User: A proline sits within a helix on my target, a WXG100 family type VII secretion target from Clostridia. How does my nanobody meet that surface?

Target: MAIKSSPEVVRDMKSTIQKTVTSIQGIQQNVKGAMRSGASWNDAHGMQYQALMKRIAQLTQSPMATLIAAGPKLERLATALDRYGKVKF

Starting nanobody: QVQLQESGGGLVQAGGSLRLSCAASGTISGIIASGWYRQAPGKEREFVATITTGGGTVYADSVKGRFTISRDNAKNTVYLQMNSLKPEDTAVYYCAVHWIRDVFRDYWGQGTQVTVSS

A model of the two together, with the target as the first chain:
Amino acid sequence: MAIKSSPEVVRDMKSTIQKTVTSIQGIQQNVKGAMRSGASWNDAHGMQYQALMKRIAQLTQSPMATLIAAGPKLERLATALDRYGKVKF
Amino acid sequence: QVQLQESGGGLVQAGGSLRLSCAASGTISGIIASGWYRQAPGKEREFVATITTGGGTVYADSVKGRFTISRDNAKNTVYLQMNSLKPEDTAVYYCAVHWIRDVFRDYWGQGTQVTVSS
């Protein structure tokens, strides 16, 4: 991707990351709710259900951590682009 | 209002270890991740590690295999175990927290100095 110094591009990237983090948190809450709703279902199938929900919750953790870590990097990029654009001749 | 209390910094010889702690208190509802950042003299603040409330972790390449981030949910405390320390790890280490509503919120602790001598 060609580098664009537009503040609008950086703002769009930050907004997309924020919305994605919010969506992943929603998935995690739904999984927690499903586990609570199924807590009294304790036969072999109920135990398989709990294991599946737990696996789904585990799979969301690394993407969440990665997206959150990207935030400060985007802030530093935005600052650098602002400083570069303010250099006088 | 959230309060972050960092501790565990100090002077250590190269190859040594330190464990940093960051205790969060006050208005902690909505925090989904905590992290460590560092700033060496004359340099910009850089990412070190992040851990989510559910245990997901990510590390900067420069610290992978040497540093481990962990959390104690009961104490609302995040730890950074720093092993095999190098002089280039010398910096002020800042704890930061991230909220679900605004993951770009710029709230940091006061920082703790880590100095690694050769």
């Amino acid at each position: 991707m060609a580098i664009k110094s537009s503040p609008e591009v950086v703002r769009d990237m930050k907004s997309t990351i924020q919305k994605t983090v919010t969506s992943i948190q929603g998935i995690q809450q739904n999984v927690k709710g499903a586990m609570r709703s199924g807590a009294s279902w304790n036969d072999a199938h109920g135990m398989q259900y709990q294991a599946l929900m737990k696996r789904i919750a585990q799979l969301t953790q690394s993407p969440m951590a990665t997206l959150i870590a990207a935030g400060p990097k985007l802030e530093r990029l935005a600052t650098a682009l602002d400083r570069y654009g303010k250099v006088k001749f | 209002q959230v309060q972050l209390q960092e501790s565990g910094g100090g002077l250590v010889q190269a190859g040594g270890s330190l464990r940093l702690s960051c205790a969060a208190s006050g208005t902690i509802s909505g925090i989904i991740a905590s992290g460590w950042y560092r700033q060496a003299p004359g340099k910009e603040r850089e990412f070190v590690a992040t851990i989510t409330t559910g245990g997901g972790t990510v590390y900067a390449d420069s610290v992978k295999g040497r540093f481990t981030i962990s959390r104690d949910n009961a104490k609302n405390t995040v730890y950074l175990q720093m092993n095999s320390l190098k002089p280039e790890d010398t910096a002020v280490y800042y704890c930061a927290v991230h909220w679900i509503r605004d993951v770009f919120r710029d709230y940091w602790g006061q920082g703790t100095q880590v100095t690694v001598s050769s």

Reply: Numbering each chain sequentially, that proline is target Pro72, which meets binder Tyr37 and His98. Binder Ile32, Ala33 and His98 gather around target Ile68. CDR2 covers target Gln61, Met64 and Ala65, while CDR3 reaches target Gln18 and Val21. All structures and binding effects here, however plausible, are computed rather than measured.

User: Taking this nanobody as the working design, how should tryptophan in place of Gly54 rank against it?

Reply: Below it in predicted binding. This CDR2 glycine only grazes target Gln61, and the variant has no reliable pose. The loop may need glycine's flexibility or small size.

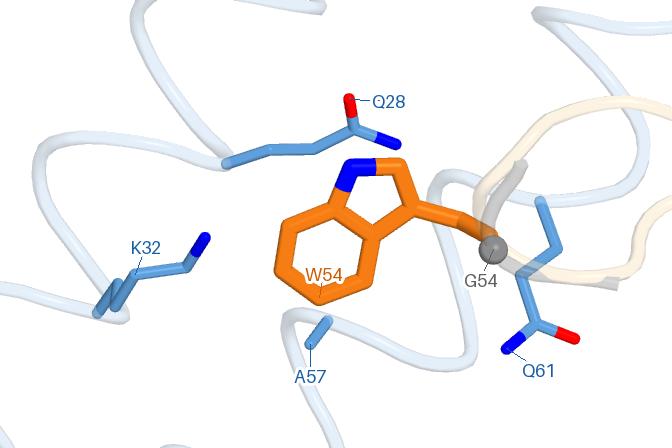
Tryptophan (orange) in place of Gly54 (gray), with target Gln28, Lys32, Ala57 and Gln61 in blue. The close-ups each come from a single predicted structure, whose polar contacts are dashed; some don't hold up in repeat predictions, and the text doesn't count them.

User: Would leucine in place of Ile32 and serine in place of Gly56 be worth keeping?

Reply: No, predicted binding declines sharply. Ile32 in CDR1 rests on target Ile68, and Gly56 in CDR2 skims target Gln61 and Ala65. The variant cannot be placed with confidence, and neither mutation can be blamed alone.

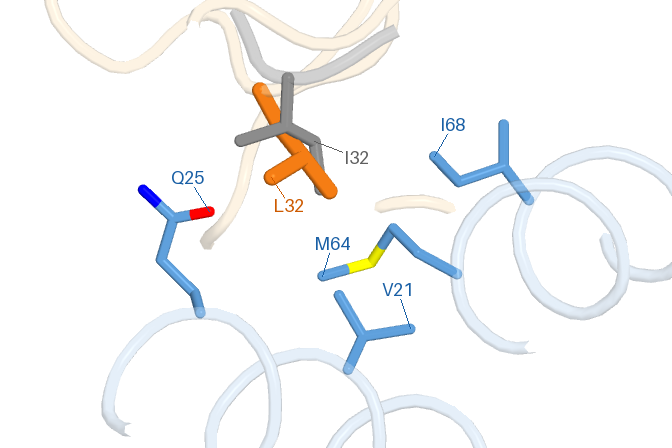
Leucine in place of Ile32, with target Val21, Gln25, Met64 and Ile68.

User: What is the net effect of leucine in place of Gly54 with histidine in place of Ile100?

Reply: A predicted loss. Ile100 in CDR3 lies against target Val21 and Gln25, its backbone hydrogen-bonded to Gln18. The new contacts are uncertain, but a polar ring may suit that patch poorly, or losing Gly54 may again hurt.

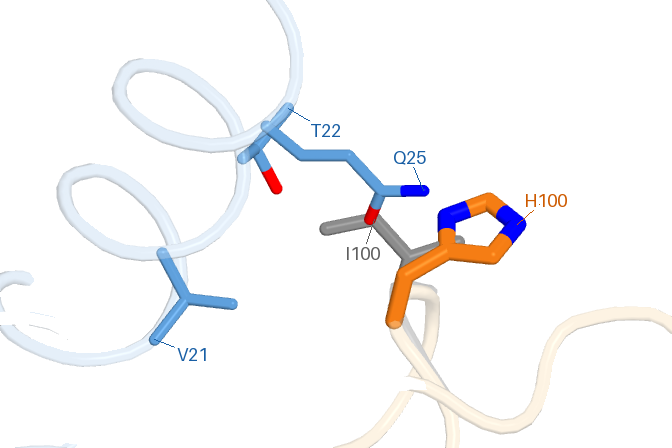
Histidine in place of Ile100, with target Val21, Thr22 and Gln25.

User: Briefly, how do alanine in place of Val58, glycine in place of Asp102 and leucine in place of Phe104 change binding?

Reply: They are expected to erode it. Binder Val58 covers target Ala65, Asp102 brushes target Gln18, and Phe104 nestles among target Lys14, Ile17, Gly71 and Leu74. Smaller side chains may leave gaps, though no dependable pose shows this.

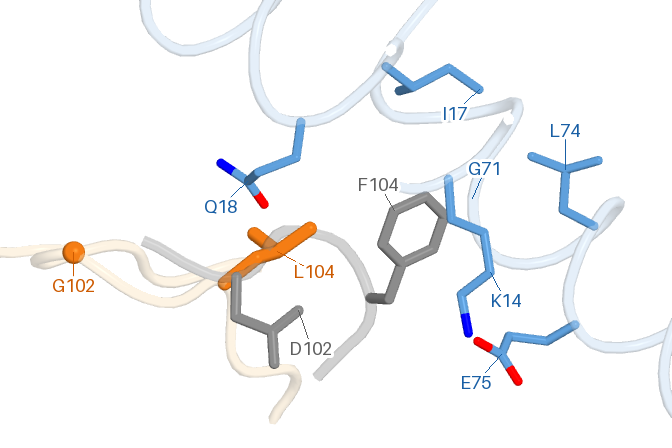
Leucine in place of Phe104 and glycine in place of Asp102, overlaid on the earlier pose, with target Lys14, Ile17, Gln18 and Leu74.

User: Where do lysine in place of Thr50, leucine in place of Val103 and methionine in place of Phe104 rank together?

Reply: Far below the working design in predicted binding, with no trustworthy pose. Binder Thr50 lightly touches target Ala65, Ile68 and Ala69, while Val103, next to Phe104, meets target Val21 and Gln18. A long, charged lysine may clash with the nonpolar patch, but this round does not isolate it.

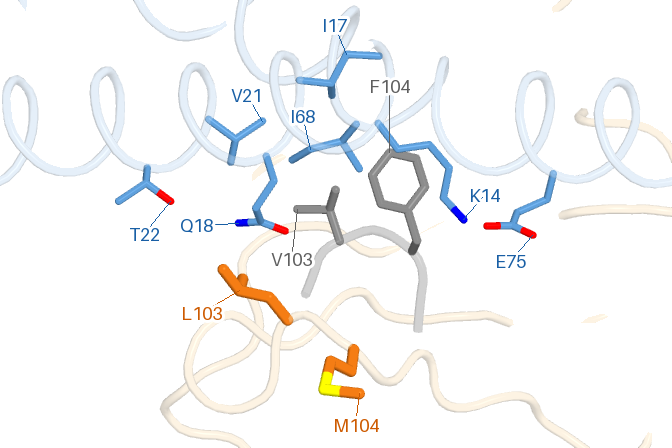
Methionine in place of Phe104 and leucine in place of Val103, overlaid on the earlier pose, with target Ile17, Gln18, Val21 and Ile68.

User: Is methionine in place of Phe104 worth keeping alone?

Reply: Not especially; predicted binding barely changes. Methionine retains target Lys14, Ile17 and Gly71 but loses Leu74, while binder Val103 gains target Ile68. The previous round's loss therefore probably involves its other mutations.

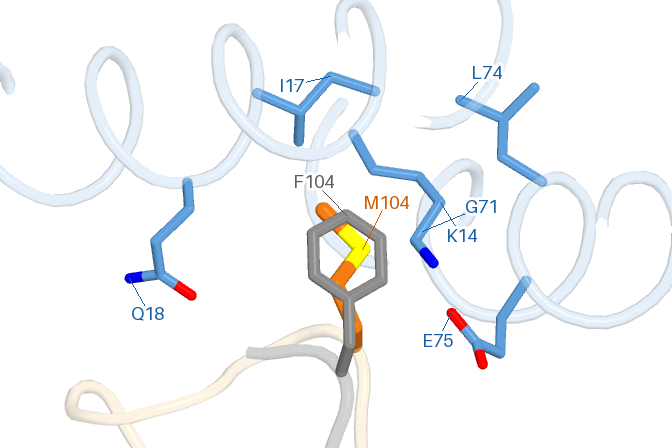
Methionine in place of Phe104, with target Lys14, Ile17, Gly71 and Leu74.

User: What is the net effect of methionine in place of Thr57?

Reply: Essentially none is predicted. Either residue at this CDR2 position only skims target Ala65, although binder Phe104 loses its contact with target Leu74.

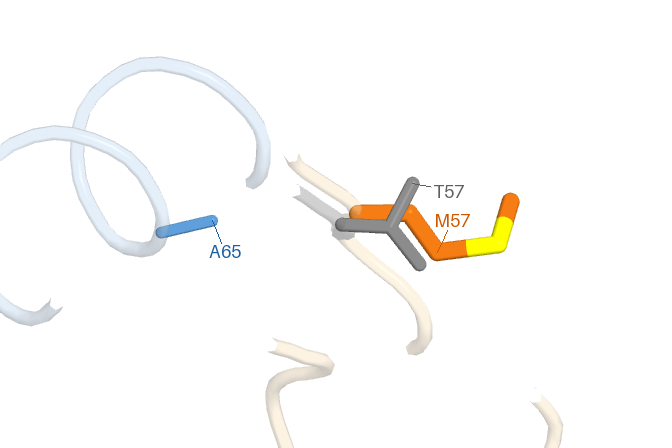
Methionine in place of Thr57, with target Ala65.

User: How does histidine in place of Asp102 change binding?

Reply: It leaves modelled binding about as is. Both residues just brush target Gln18. Elsewhere, binder Val103 gains target Ile68 and binder Phe104 loses target Leu74.

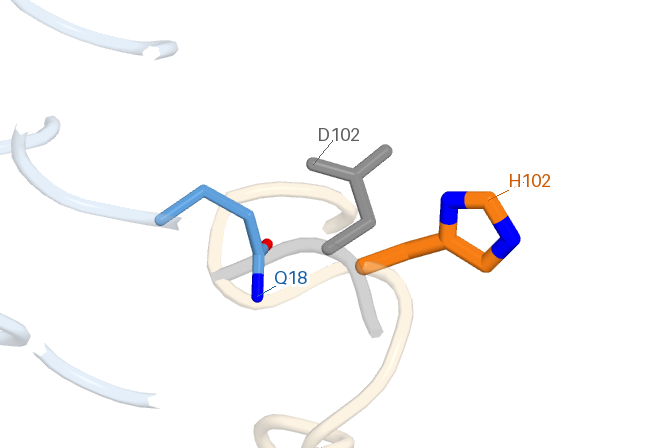
Histidine in place of Asp102, with target Gln18.

User: How should glutamate in place of Val58 with isoleucine in place of Val103 rank?

Reply: Higher in predicted binding, so both mutations join the working design. Glu58 keeps valine's contact with target Ala65, reaches Thr66 and Ala69, and hydrogen-bonds to Thr66. Ile103 keeps the backbone bond to target Gln18 and the contact with Val21, adding Ile68. Binder Thr50 also settles onto target Ala65, while Phe104 loses target Leu74. Longer reach plausibly helps, at either mutated position or both.

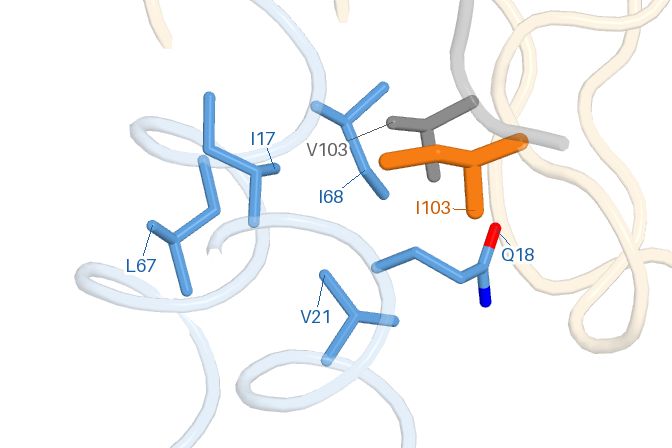
Isoleucine in place of Val103, with target Ile17, Gln18, Val21 and Ile68.

User: Would isoleucine in place of Ala33 be worth adopting?

Reply: No, predicted binding falls steeply. This CDR1 alanine already sits against target Ile68, and the variant finds no convincing pose. There is probably no room for a bulky, branched side chain.

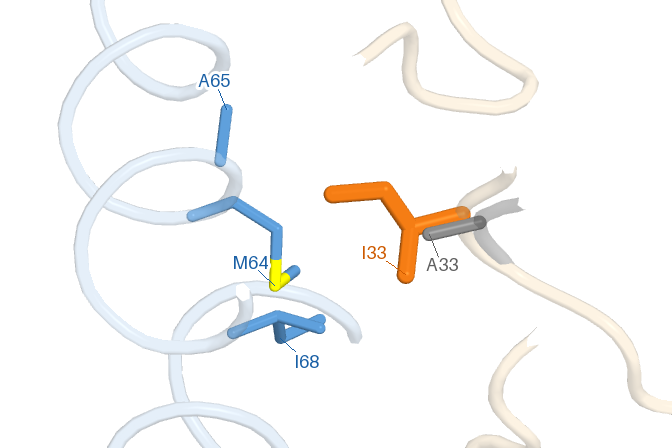
Isoleucine in place of Ala33, with target Met64, Ala65 and Ile68.

User: What is the net effect of glycine in place of Ala33, phenylalanine in place of His98 and proline in place of Asp106?

Reply: A predicted gain, and all three are carried forward. Gly33 eases off target Ile68. Phe98 covers target Ile68 and Pro72, where histidine by this stage holds only Ile68. Pro106 also meets target Pro72, whereas aspartate has no steady partner.

Binder Tyr37 and Thr50 gain hydrogen bonds to the backbones of target Ala69 and Ala65, respectively. Thr50 shifts its packing from target Ala65 to Ile68, and Glu58 loses target Ala69. A snugger, less polar cover over the helix may explain the gain, but the credit cannot be divided.

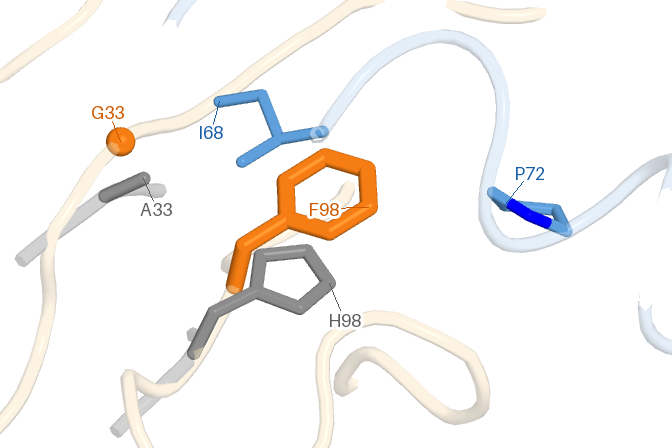
Phenylalanine in place of His98 and glycine in place of Ala33, with target Ile68 and Pro72.

User: What do isoleucine in place of Arg101 and alanine in place of Asp102 do to binding?

Reply: They leave predicted binding much as it is, so neither is kept. Both CDR3 positions lose their faint touch on target Gln18. Binder Ile32 and Ile103 release target Ile68, and Ile103 loses its backbone bond to target Gln18, at no evident cost.

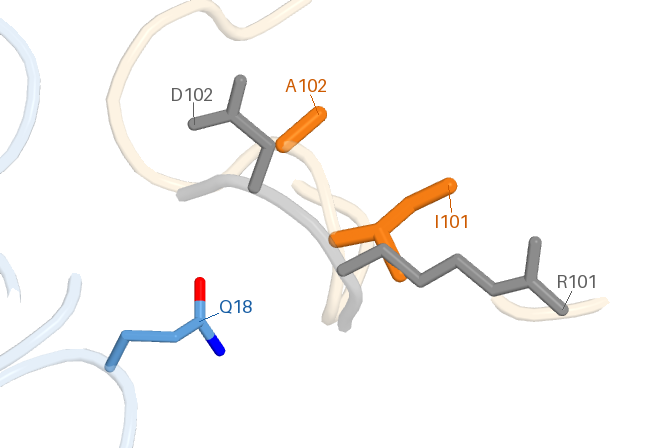
Isoleucine in place of Arg101 and alanine in place of Asp102, with target Gln18.

User: Where does threonine in place of Asp102 rank?

Reply: Above the working design in predicted binding, so it is kept. Aspartate grazes target Gln18, while threonine makes no lasting target contact. Binder Ile103 trades its backbone bond to Gln18 for packing against it, and Ile32 loses target Ile68. These contacts do not explain the gain.

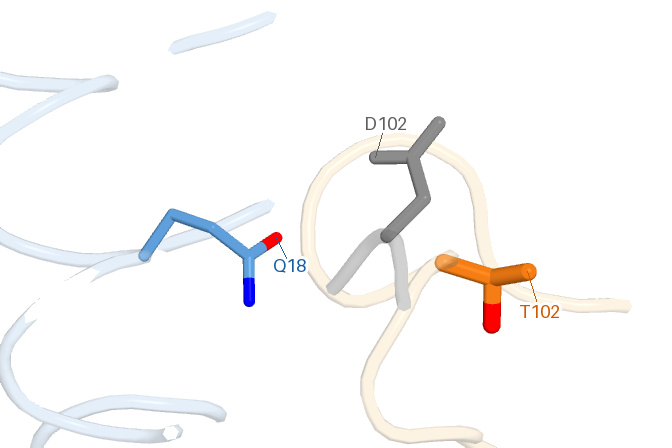
Threonine in place of Asp102, with target Gln18.

User: Would glycine in place of Thr52 and threonine in place of Phe104 be worth keeping?

Reply: No, predicted binding declines greatly. Binder Thr52 hydrogen-bonds to target Gln61 and rests on Met64 and Ala65; glycine loses the bond and only skims that surface. Thr104 keeps target Lys14, Gly71 and Glu75, even hydrogen-bonding to Glu75, but loses Ile17 and Leu74, both of which phenylalanine now reaches. New CDR3 contacts with target Thr22 and Gln18 apparently cannot compensate. Either mutation could be responsible.

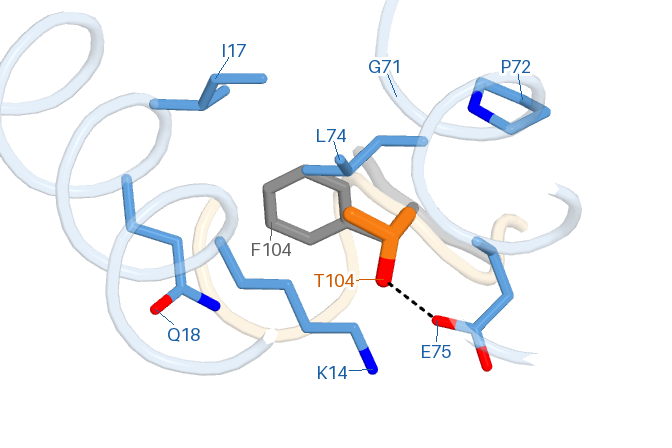
Threonine in place of Phe104, with target Lys14, Ile17, Gly71, Leu74 and Glu75.

User: What is the net effect of isoleucine in place of Gly33?

Reply: A large predicted loss. Glycine lightly touches target Ile68, and isoleucine again leaves no reliable pose, strengthening the inference that space here is tight.

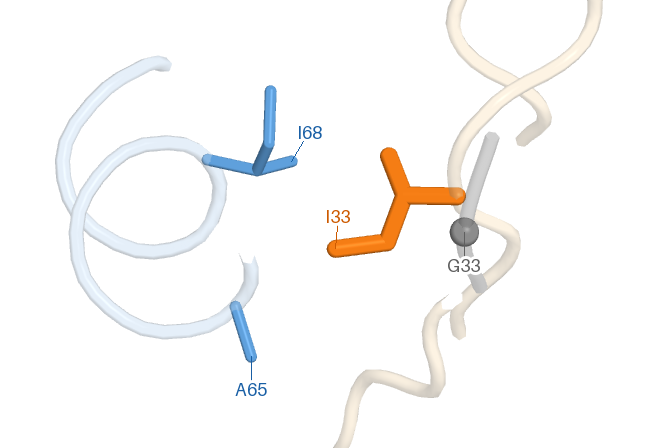
Isoleucine in place of Gly33, with target Ala65 and Ile68.

User: How do glutamate in place of Phe98 and tyrosine in place of Phe104 change binding?

Reply: They are expected to erode it severely. Phe98 covers target Ile68 and Pro72, an unpromising home for a charge, and tyrosine could push a hydroxyl toward target Ile17 and Leu74. Without a dependable pose, both explanations remain tentative.

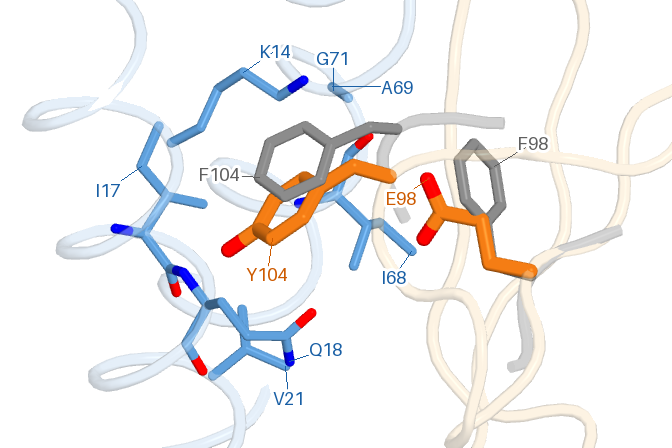
Tyrosine in place of Phe104 and glutamate in place of Phe98, overlaid on the earlier pose, with target Lys14, Ile17, Ile68 and Gly71.

User: Which design comes out best overall?

Reply: The one carrying Gly33, Glu58, Phe98, Thr102, Ile103 and Pro106. It is predicted to bind far better than the start, with a confidently modelled interface.

Final nanobody: QVQLQESGGGLVQAGGSLRLSCAASGTISGIIGSGWYRQAPGKEREFVATITTGGGTEYADSVKGRFTISRDNAKNTVYLQMNSLKPEDTAVYYCAVFWIRTIFRPYWGQGTQVTVSS

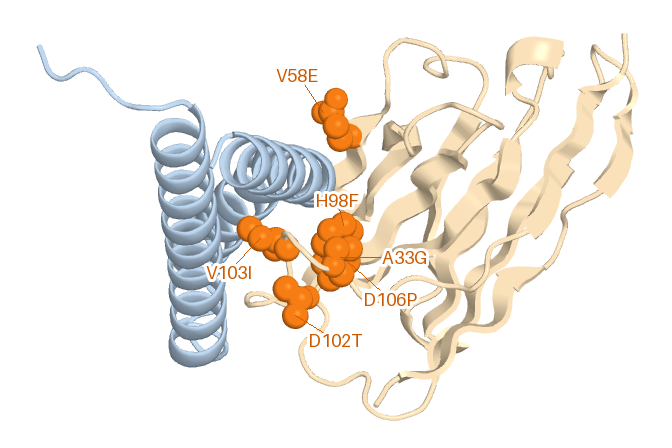
The whole final complex, with the target pale blue, the binder pale orange and side chains that differ from the start as orange spheres.

User: So what does this target want from a binder?

Reply: The predictions favor a close, mostly nonpolar cover over target Ile68 and Pro72. Binder Phe98 spans both, with Ile103 on the former and Tyr37, Pro106 and Trp108 on the latter. Binder Ile100 and Ile103 cover target Val21. Binder position 104 suits a large hydrophobic side chain against target Ile17, with methionine roughly matching phenylalanine.

Polar contacts complete the modelled fit: binder Thr52 with target Gln61, Glu58 with target Thr66, Arg105 in a salt bridge with target Glu75, and Tyr37 and Thr50 with the target's backbone.

In the binder, the predictions also favor a tiny residue at 33, glycine at 54 and, for unclear reasons, threonine at 102. They disfavor bulk at 33 or 54 and, less certainly because those mutations come in combinations, charge at 50 or 98 and smaller side chains at 52 or 104.